Researcher: The target is AP-4 complex subunit sigma-1: MIKFFLMVNKQGQTRLSKYYEHVDINKRTLLETEVIKSCLSRSNEQCSFIEYKDFKLIYRQYAALFIVVGVNDTENEMAIYEFIHNFVEVLDEYFSRVSELDIMFNLDKVHIILDEMVLNGCIVETNRARILAPLLILDKMSES

The starting minibinder is: QRASLFDFLLNNEMMIEFSRFLRENPELKEEFRRAYEEGDDEEFEAYFFEYFFLFLRDKALNQ

This is the structural model for those sequences.
């Protein structure tokens, strides 16, 4: 089960956050600060998996962005590692090589993509065409 | 218990609305794109969040 999903830049600024379980706002801020600091301080040679007492982190860097996923102890890390890649591949298909600015200017659309892939912390869709279909329909409806 | 302003900035709903506002205002969007590309990351972040705070204040006044 996915507990949370973050998109963060190299300066530690959160561009997107999604929580699939309730976390108090104050605890959320402390959690993100610690998680982001841990991911940013690691070298490219270090393992992209970090274990905490209550959860695991899996992260990947894509140019100026880090995708960071917190999961429970029973989740398959390699499955999450592949999910992160697939999420970025869906973004690249939609944005024609996604940038940090694309996220910032289209945050609603990025959330639509994430919500097609993950429901209540469970990965429910991996097919890129099916993931993008609702968004492409919405884009056609907004064309005059 | 009141959430801090930092916790409020982590609220996706308001950031999503700001994101949409920027996309719908091409001149402002282009101004941010130029500021981002001209390369001082700290100045860009300060400018971006200053405008986000003005956006939030404007929404509060129009409630």
């Amino acid at each position: 089960m996915i507990k949370f999903f973050l998109m963060v830049n190299k300066q530690g600024q959160t561009r997107l956050s999604k929580y699939y379980e309730h976390v108090d706002i104050n605890k959320r801020t402390l959690l993100e600060t610690e998680v982001i600091k841990s991911c940013l301080s690691r070298s490219n040679e270090q393992c992209s998996f970090i274990e905490y007492k209550d959860f695991k982190l899996i992260y990947r860097q894509y140019a100026a962005l880090f995708i960071v996923v917190g999961v429970n102890d029973t989740e398959n890390e390699m499955a999450i590692y592949e999910f992160i890649h697939n999420f970025v591949e869906v973004l690249d298909e939609y944005f024609s090589r996604v940038s940090e600015l694309d996220i910032m200017f289209n945050l609603d659309k990025v959330h639509i993509i994430l919500d097609e892939m993950v429901l209540n912390g469970c990965i429910v869709e991996t097919n890129r065409a099916r993931i993008l279909a609702p968004l492409l329909i919405l884009d056609k409806m907004s064309e005059s | 218990q009141r959430a801090s302003l930092f916790d409020f900035l982590l609220n996706n709903e308001m950031m999503i609305e700001f994101s949409r506002f920027l996309r719908e205002n091409p001149e402002l969007k282009e101004e941010f794109r130029r500021a981002y590309e001209e390369g001082d990351d700290e100045e860009f972040e300060a400018y971006f969040f200053e405008y986000f705070f003005l956006f939030l204040r404007d929404k509060a006044l129009n409630q």

Where does it sit?

Modeller: Its helix 2 lies against target Met104 through Asp108 and His111. Helices 3 and 4 cover target Leu101, Met104 and Phe105 and reach polar Gln11, Arg15 and Glu100. All structures and binding effects here are computed, not measured.

Researcher: Take p.Asp7Leu, p.Ser19Met and p.Arg23Trp. Binder Asp7 grazes target Ile25, Ser19 hydrogen-bonds to the target's 104–107 backbone, and Arg23 pairs with target Asp108.

Modeller: The modelled interface deteriorates sharply, with no reliable placement. Methionine probably crowds that backbone, and tryptophan cannot form the salt bridge.

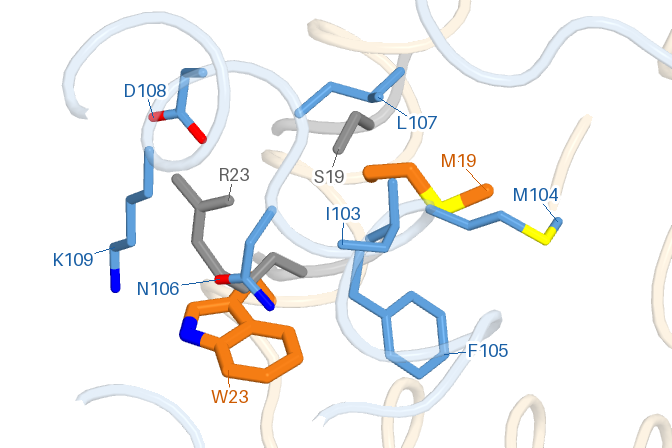
Binder p.Ser19Met and p.Arg23Trp near target Met104–Asp108, with old side chains gray, new ones orange and target residues blue. These views use one predicted model apiece and draw its polar contacts as dashes; only those that persist from model to model count as bonds in the text.

Researcher: What about p.Gln1Ser, p.Lys29Gln and p.Tyr36Val? Gln1 is free, Lys29 meets target Phe105, and Tyr36 hydrogen-bonds to target Glu100 while covering Leu101.

Modeller: This mutant is expected to bind far more weakly and has no dependable pose. Valine lacks tyrosine's reach and hydroxyl, which may contribute.

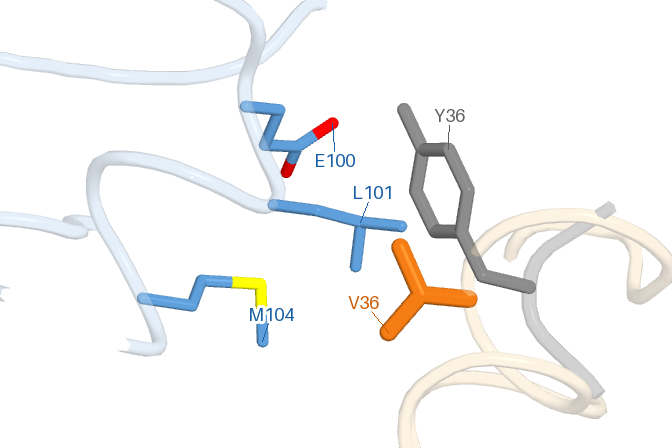
p.Tyr36Val overlaid on the earlier pose, near target Glu100 and Leu101.

Researcher: And p.Lys29Tyr, p.Phe44His and p.Glu45Ala? Lys29 and Phe44 touch target Phe105 and Met104 respectively; Glu45 pairs with target Arg15.

Modeller: The modelled interface deteriorates greatly, leaving the placement uncertain. Losing a salt bridge while making a nonpolar contact more polar could explain it.

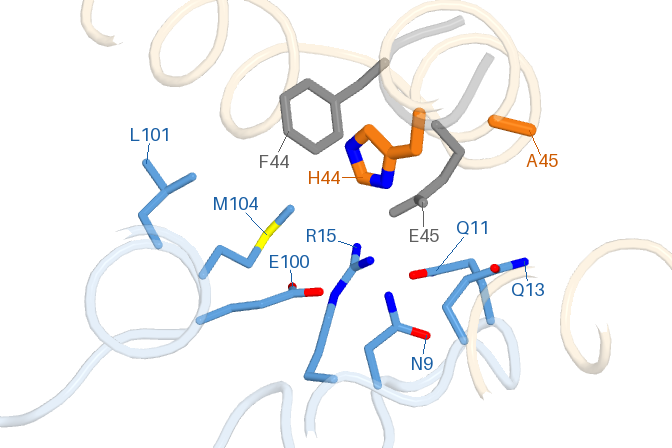
p.Glu45Ala and p.Phe44His overlaid on the earlier pose, near target Arg15 and Met104.

Researcher: Consider p.Asp7Met, p.Tyr36Arg and p.Phe48Asp, replacing contacts with target Ile25, Glu100 and Met104 respectively.

Modeller: A much weaker binder is expected. Arg36 pairs with target Glu100, and Asp48 with target Arg15, but position 48 leaves Met104. New salt bridges apparently cannot replace that hydrophobic cover.

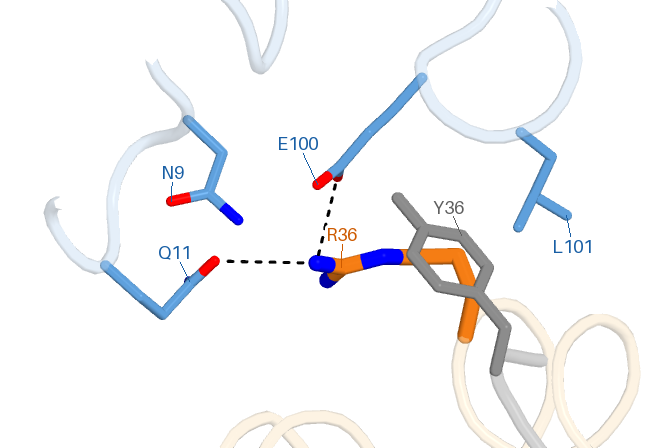
p.Tyr36Arg near target Gln11, Glu100 and Leu101.

Researcher: Next are p.Ile16Ser, p.Ser19Ala and p.Phe49Met. Ile16 rests on target Leu107, Asp108 and His111, Ser19 bonds to target backbone, and Phe49 skims target Gln13.

Modeller: Predicted binding is far weaker, and no pose is trustworthy. Helix 2 gives up both nonpolar bulk and a hydroxyl, probably loosening its hold.

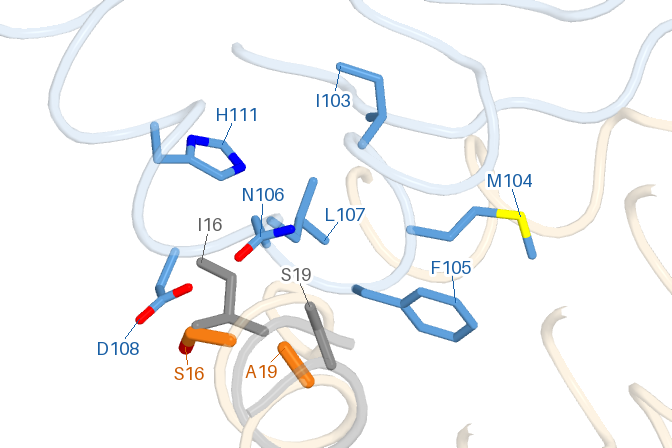
p.Ser19Ala and p.Ile16Ser overlaid on the earlier pose, near target Leu107 and His111.

Researcher: How about p.Asp7Leu, p.Asn12Glu and p.Ala46Asp? Asp7 grazes target Ile25, Asn12 hydrogen-bonds to target Ser17's backbone, and Ala46 has no steady partner.

Modeller: The modelled interface deteriorates severely, without a settled pose. The contacts don't reveal which substitution is responsible.

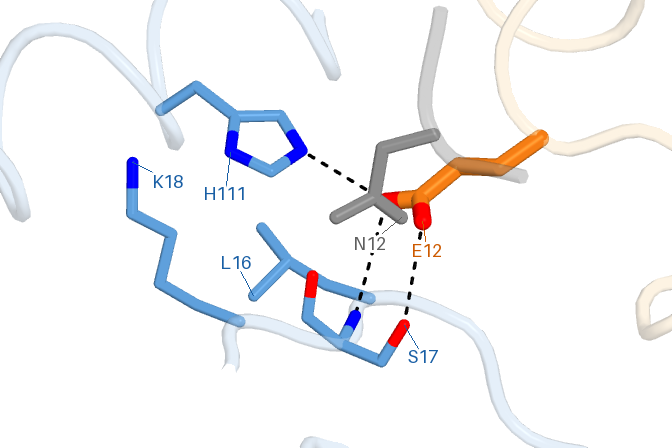
p.Asn12Glu near target Ser17, Lys18 and His111.

Researcher: Now p.Asn12Met, p.Asp41Glu and p.Phe44Trp, where the originals touch target Ser17, Gln11 and Met104 respectively.

Modeller: Expect a weaker binder. Met12 packs against target Ser17 without the hydrogen bond, and Glu41 and Trp44 keep their partners. Binder Glu45 loses target Arg15, perhaps displaced by the larger tryptophan.

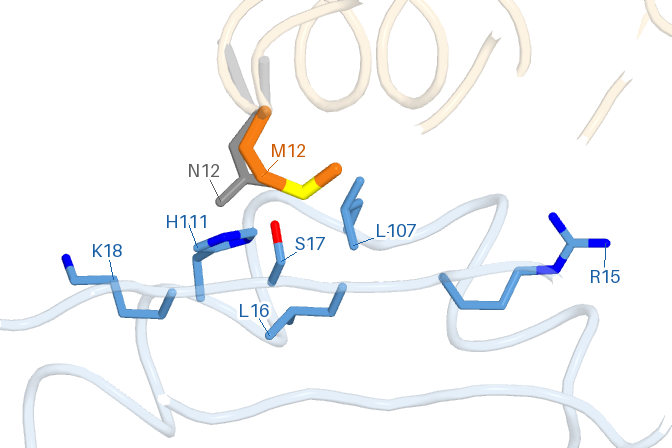
p.Asn12Met near target Leu16, Ser17 and His111.

Researcher: What of p.Asp7Ile, p.Lys29Arg and p.Arg33Tyr? Asp7 skims target Ile25, while Lys29 and Arg33 lie against target Phe105 and Leu101.

Modeller: The modelled interface deteriorates heavily, with no credible placement. A rigid ring at 33 might fit poorly where a flexible chain lay.

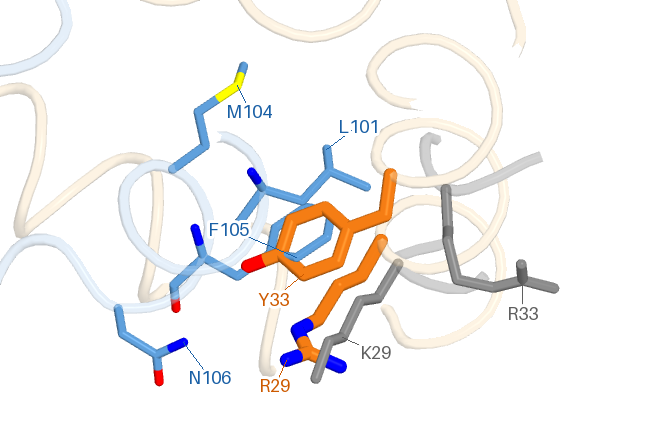
p.Arg33Tyr and p.Lys29Arg overlaid on the earlier pose, near target Leu101 and Phe105.

Researcher: Take p.Gln1Lys, p.Ile16Val and p.Arg33Lys. Gln1 is free, Ile16 touches target Leu107, Asp108 and His111, and Arg33 touches target Leu101.

Modeller: Predicted binding is about unchanged, so the start remains the working design. Val16 keeps Leu107 and Asp108, while Lys33 only brushes Leu101. Retaining similar chemistry seems sufficient.

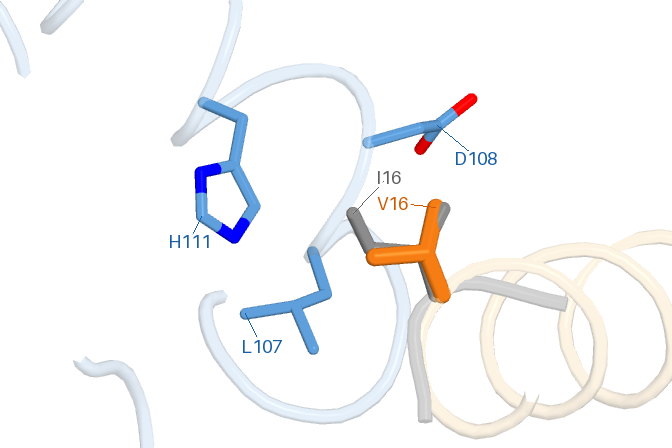
p.Ile16Val near target Leu107, Asp108 and His111.

Researcher: And p.Ala3Ile, p.Arg20Glu and p.Tyr36Trp? Ala3 is free, Arg20 pairs with target Asp108, and Tyr36 bonds to target Glu100.

Modeller: Much weaker binding is predicted, with the pose unresolved. Glu20 would likely repel Asp108, and tryptophan lacks tyrosine's hydroxyl.

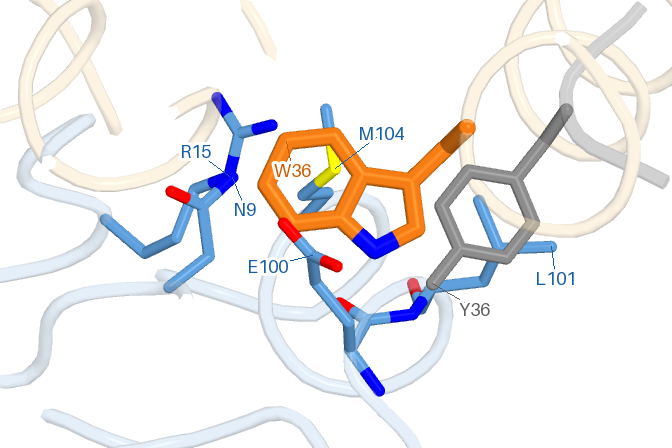
p.Tyr36Trp overlaid on the earlier pose, near target Glu100 and Leu101.

Researcher: Consider p.Phe8Ala, p.Leu10Lys and p.Lys29Arg. Phe8 has no steady partner, Leu10 grazes target Thr29 and Glu32, and Lys29 meets target Phe105.

Modeller: The modelled interface improves, making this the working design. Lys10 lies along target Ile25 and pairs with Glu32, while Arg29 keeps Phe105. Lysine's nonpolar stem and charged tip plausibly suit that mixed patch, though no substitution is isolated.

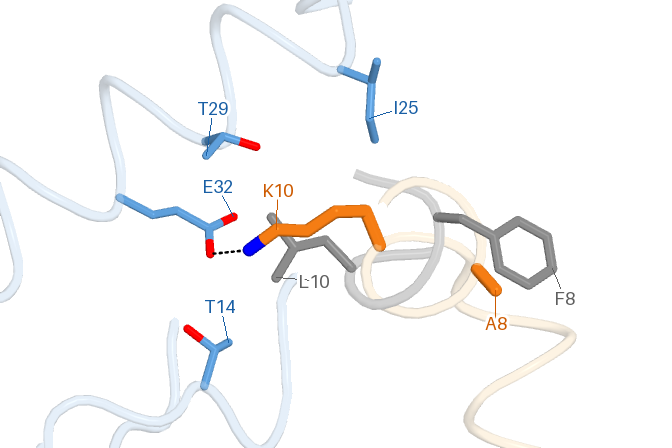
p.Leu10Lys and p.Phe8Ala near target Ile25 and Glu32.

Researcher: Next, p.Asp7Ser, p.Lys10Gln and p.Asp41Glu. Asp7 skims target Ile25, Lys10 pairs with target Glu32, and Asp41 bonds to target Gln11.

Modeller: This is expected to be a weaker binder. Glu41 keeps Gln11, but Gln10 offers Glu32 only a hydrogen bond, suggesting the charge matters.

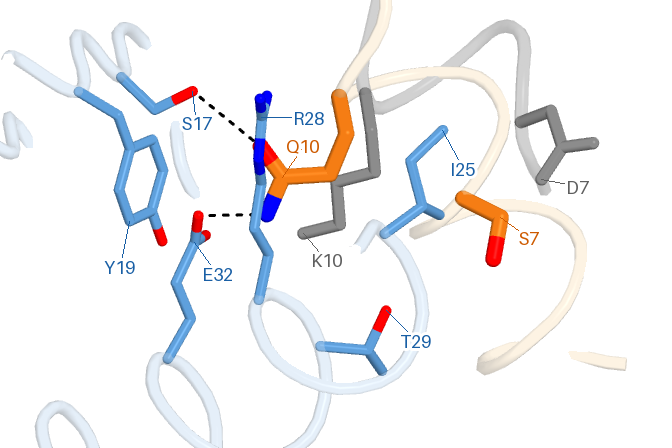
p.Lys10Gln and p.Asp7Ser near target Ile25, Arg28 and Glu32.

Researcher: What about p.Asn12Ser, p.Tyr36Phe and p.Glu45Trp, replacing polar links to target Ser17, Glu100 and Arg15 respectively?

Modeller: The modelled interface deteriorates drastically, and no placement is convincing. Removing the hydroxyl and carboxylate probably leaves Glu100 and Arg15 without polar partners.

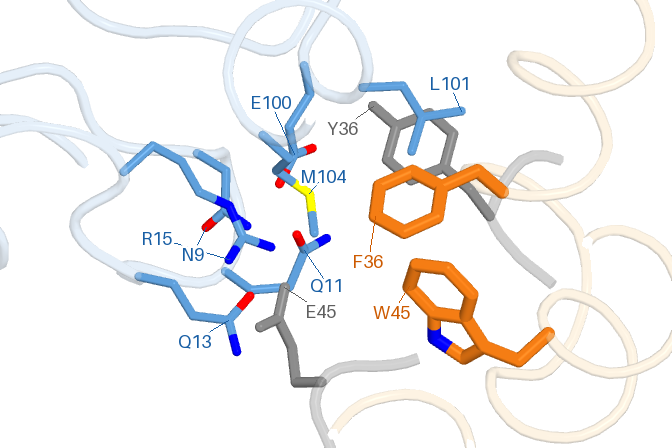
p.Tyr36Phe and p.Glu45Trp near target Arg15 and Glu100.

Researcher: And p.Lys10Phe, p.Phe48Ile and p.Phe49His? The originals contact target Glu32, Met104 and Gln13 respectively.

Modeller: Predicted binding weakens. Ile48 retains Met104, but His49 hardly reaches Gln13 and Phe10 has no steady contact. The missing salt bridge is again a likely cost.

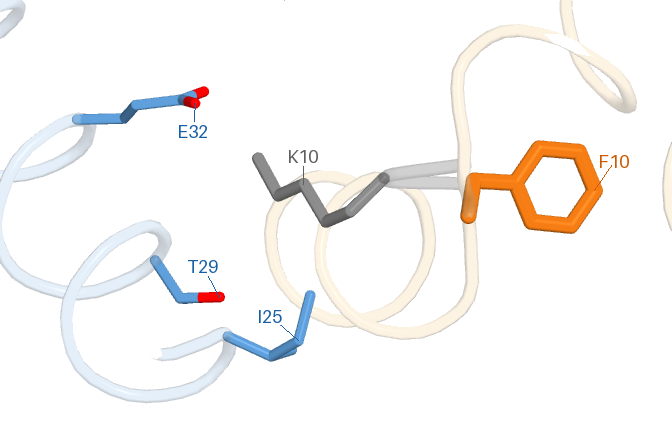
p.Lys10Phe near target Ile25, Thr29 and Glu32.

Researcher: Now p.Ser19Gly, p.Arg20Leu and p.Phe49Glu. Ser19 bonds to the target's 104–107 backbone, Arg20 pairs with target Asp108, and Phe49 touches target Gln13.

Modeller: A far weaker binder is expected. Gly19 and Leu20 only brush the target, and Glu49 loses contact. Stripping helix 2 of these polar anchors is the likeliest cause.

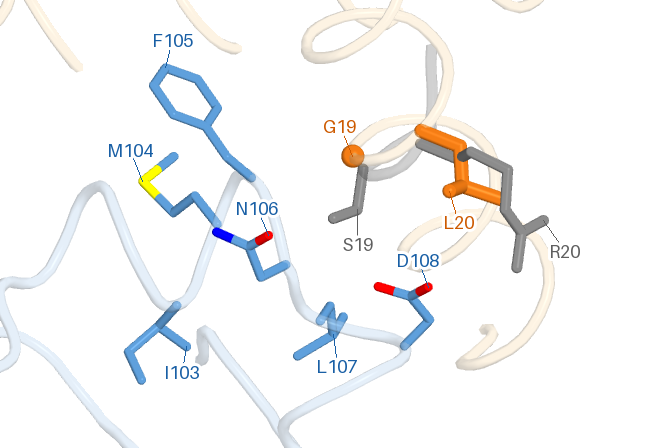
p.Ser19Gly and p.Arg20Leu near target Met104–Asp108.

Researcher: Take p.Asn11Asp, p.Phe32Leu and p.Phe48Tyr. Binder Asn11 is free, while Phe32 and Phe48 rest on target Phe105 and Met104.

Modeller: The modelled interface improves, and this becomes the working design. Leu32 and Tyr48 keep those partners. Binder Ser19 trades some backbone bonds for packing against Phe105, and Arg20 adds packing against target Asp108. The fit may be snugger, but the contacts don't clearly explain the gain.

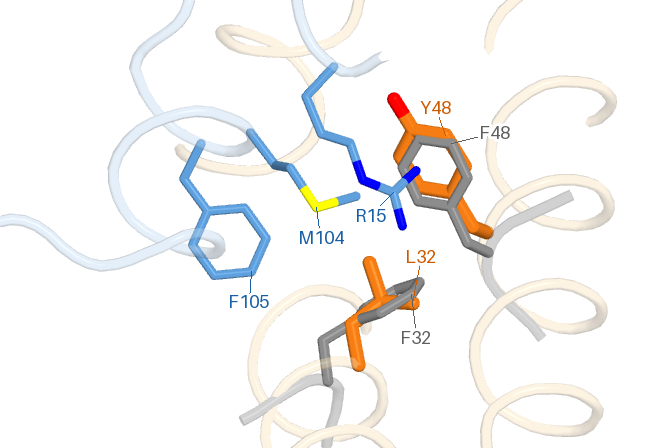
p.Phe48Tyr and p.Phe32Leu near target Met104 and Phe105.

Researcher: How about p.Ser4Glu, p.Phe6Leu and p.Phe44Leu? Ser4 and Phe6 have no steady partners; Phe44 covers target Leu101 and Met104.

Modeller: The modelled interface holds about level, and the working design stays. Leu44 only skims Met104, and binder Tyr36 loses its bond to target Glu100. Ser19 regains its backbone bonds, perhaps compensating.

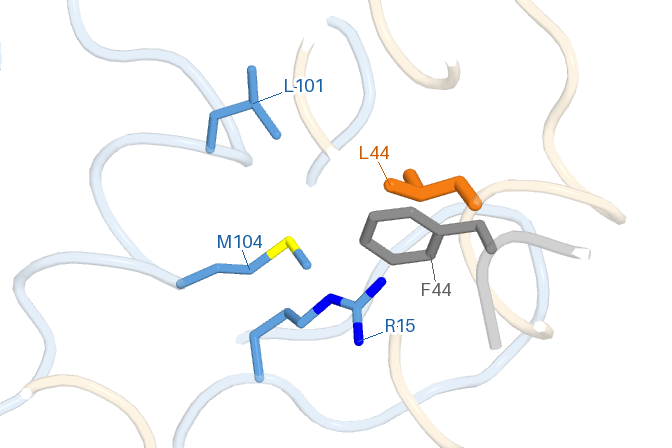
p.Phe44Leu near target Arg15, Leu101 and Met104.

Researcher: And p.Asn12Glu, p.Leu28Ala and p.Leu61Ala? Asn12 touches target Ser17 and His111; neither leucine holds the target.

Modeller: Expected binding is about the same, so these aren't kept. Glu12 retains His111 and swaps the Ser17 bond for a salt bridge with target Lys18, apparently an even trade. Its earlier failure may reflect the accompanying substitutions or the different background.

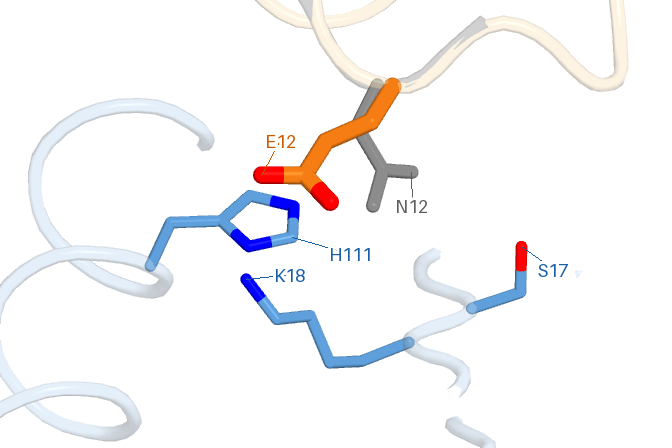
p.Asn12Glu near target Ser17, Lys18 and His111.

Researcher: Which design is best overall?

Modeller: The one carrying p.Phe8Ala, p.Leu10Lys, p.Asn11Asp, p.Lys29Arg, p.Phe32Leu and p.Phe48Tyr. It is expected to bind more strongly than the start and has a confidently modelled interface: QRASLFDALKDNEMMIEFSRFLRENPELREELRRAYEEGDDEEFEAYYFEYFFLFLRDKALNQ

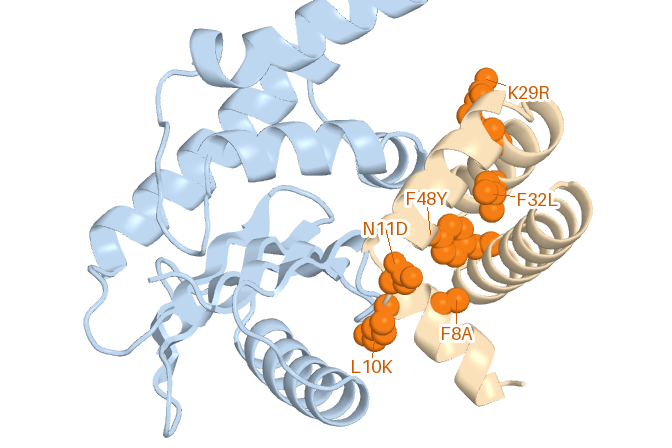
The final complex, with target pale blue, binder pale orange and side chains differing from the start as orange spheres.

Researcher: What does this target want?

Modeller: The predictions favor nonpolar cover for target Leu101, Met104, Phe105 and Leu107, from binder Ile16, Leu22, Leu32, Phe44 and Tyr48 and the stems of Arg29 and Arg33. Modest trimming at 16 or 44 seems tolerated.

They also favor matched polar partners: binder Ser19 against the backbone around target Leu107, Arg20 and Arg23 for target Asp108, Lys10 for target Glu32, Tyr36 for target Glu100, and Glu45 for target Arg15.

Because substitutions come in groups, individual blame is inferred. Still, the predictions argue against replacing Ser19 or Tyr36, removing those charged partners, or putting strongly polar groups at 16 and 48, where the target offers hydrophobic surface.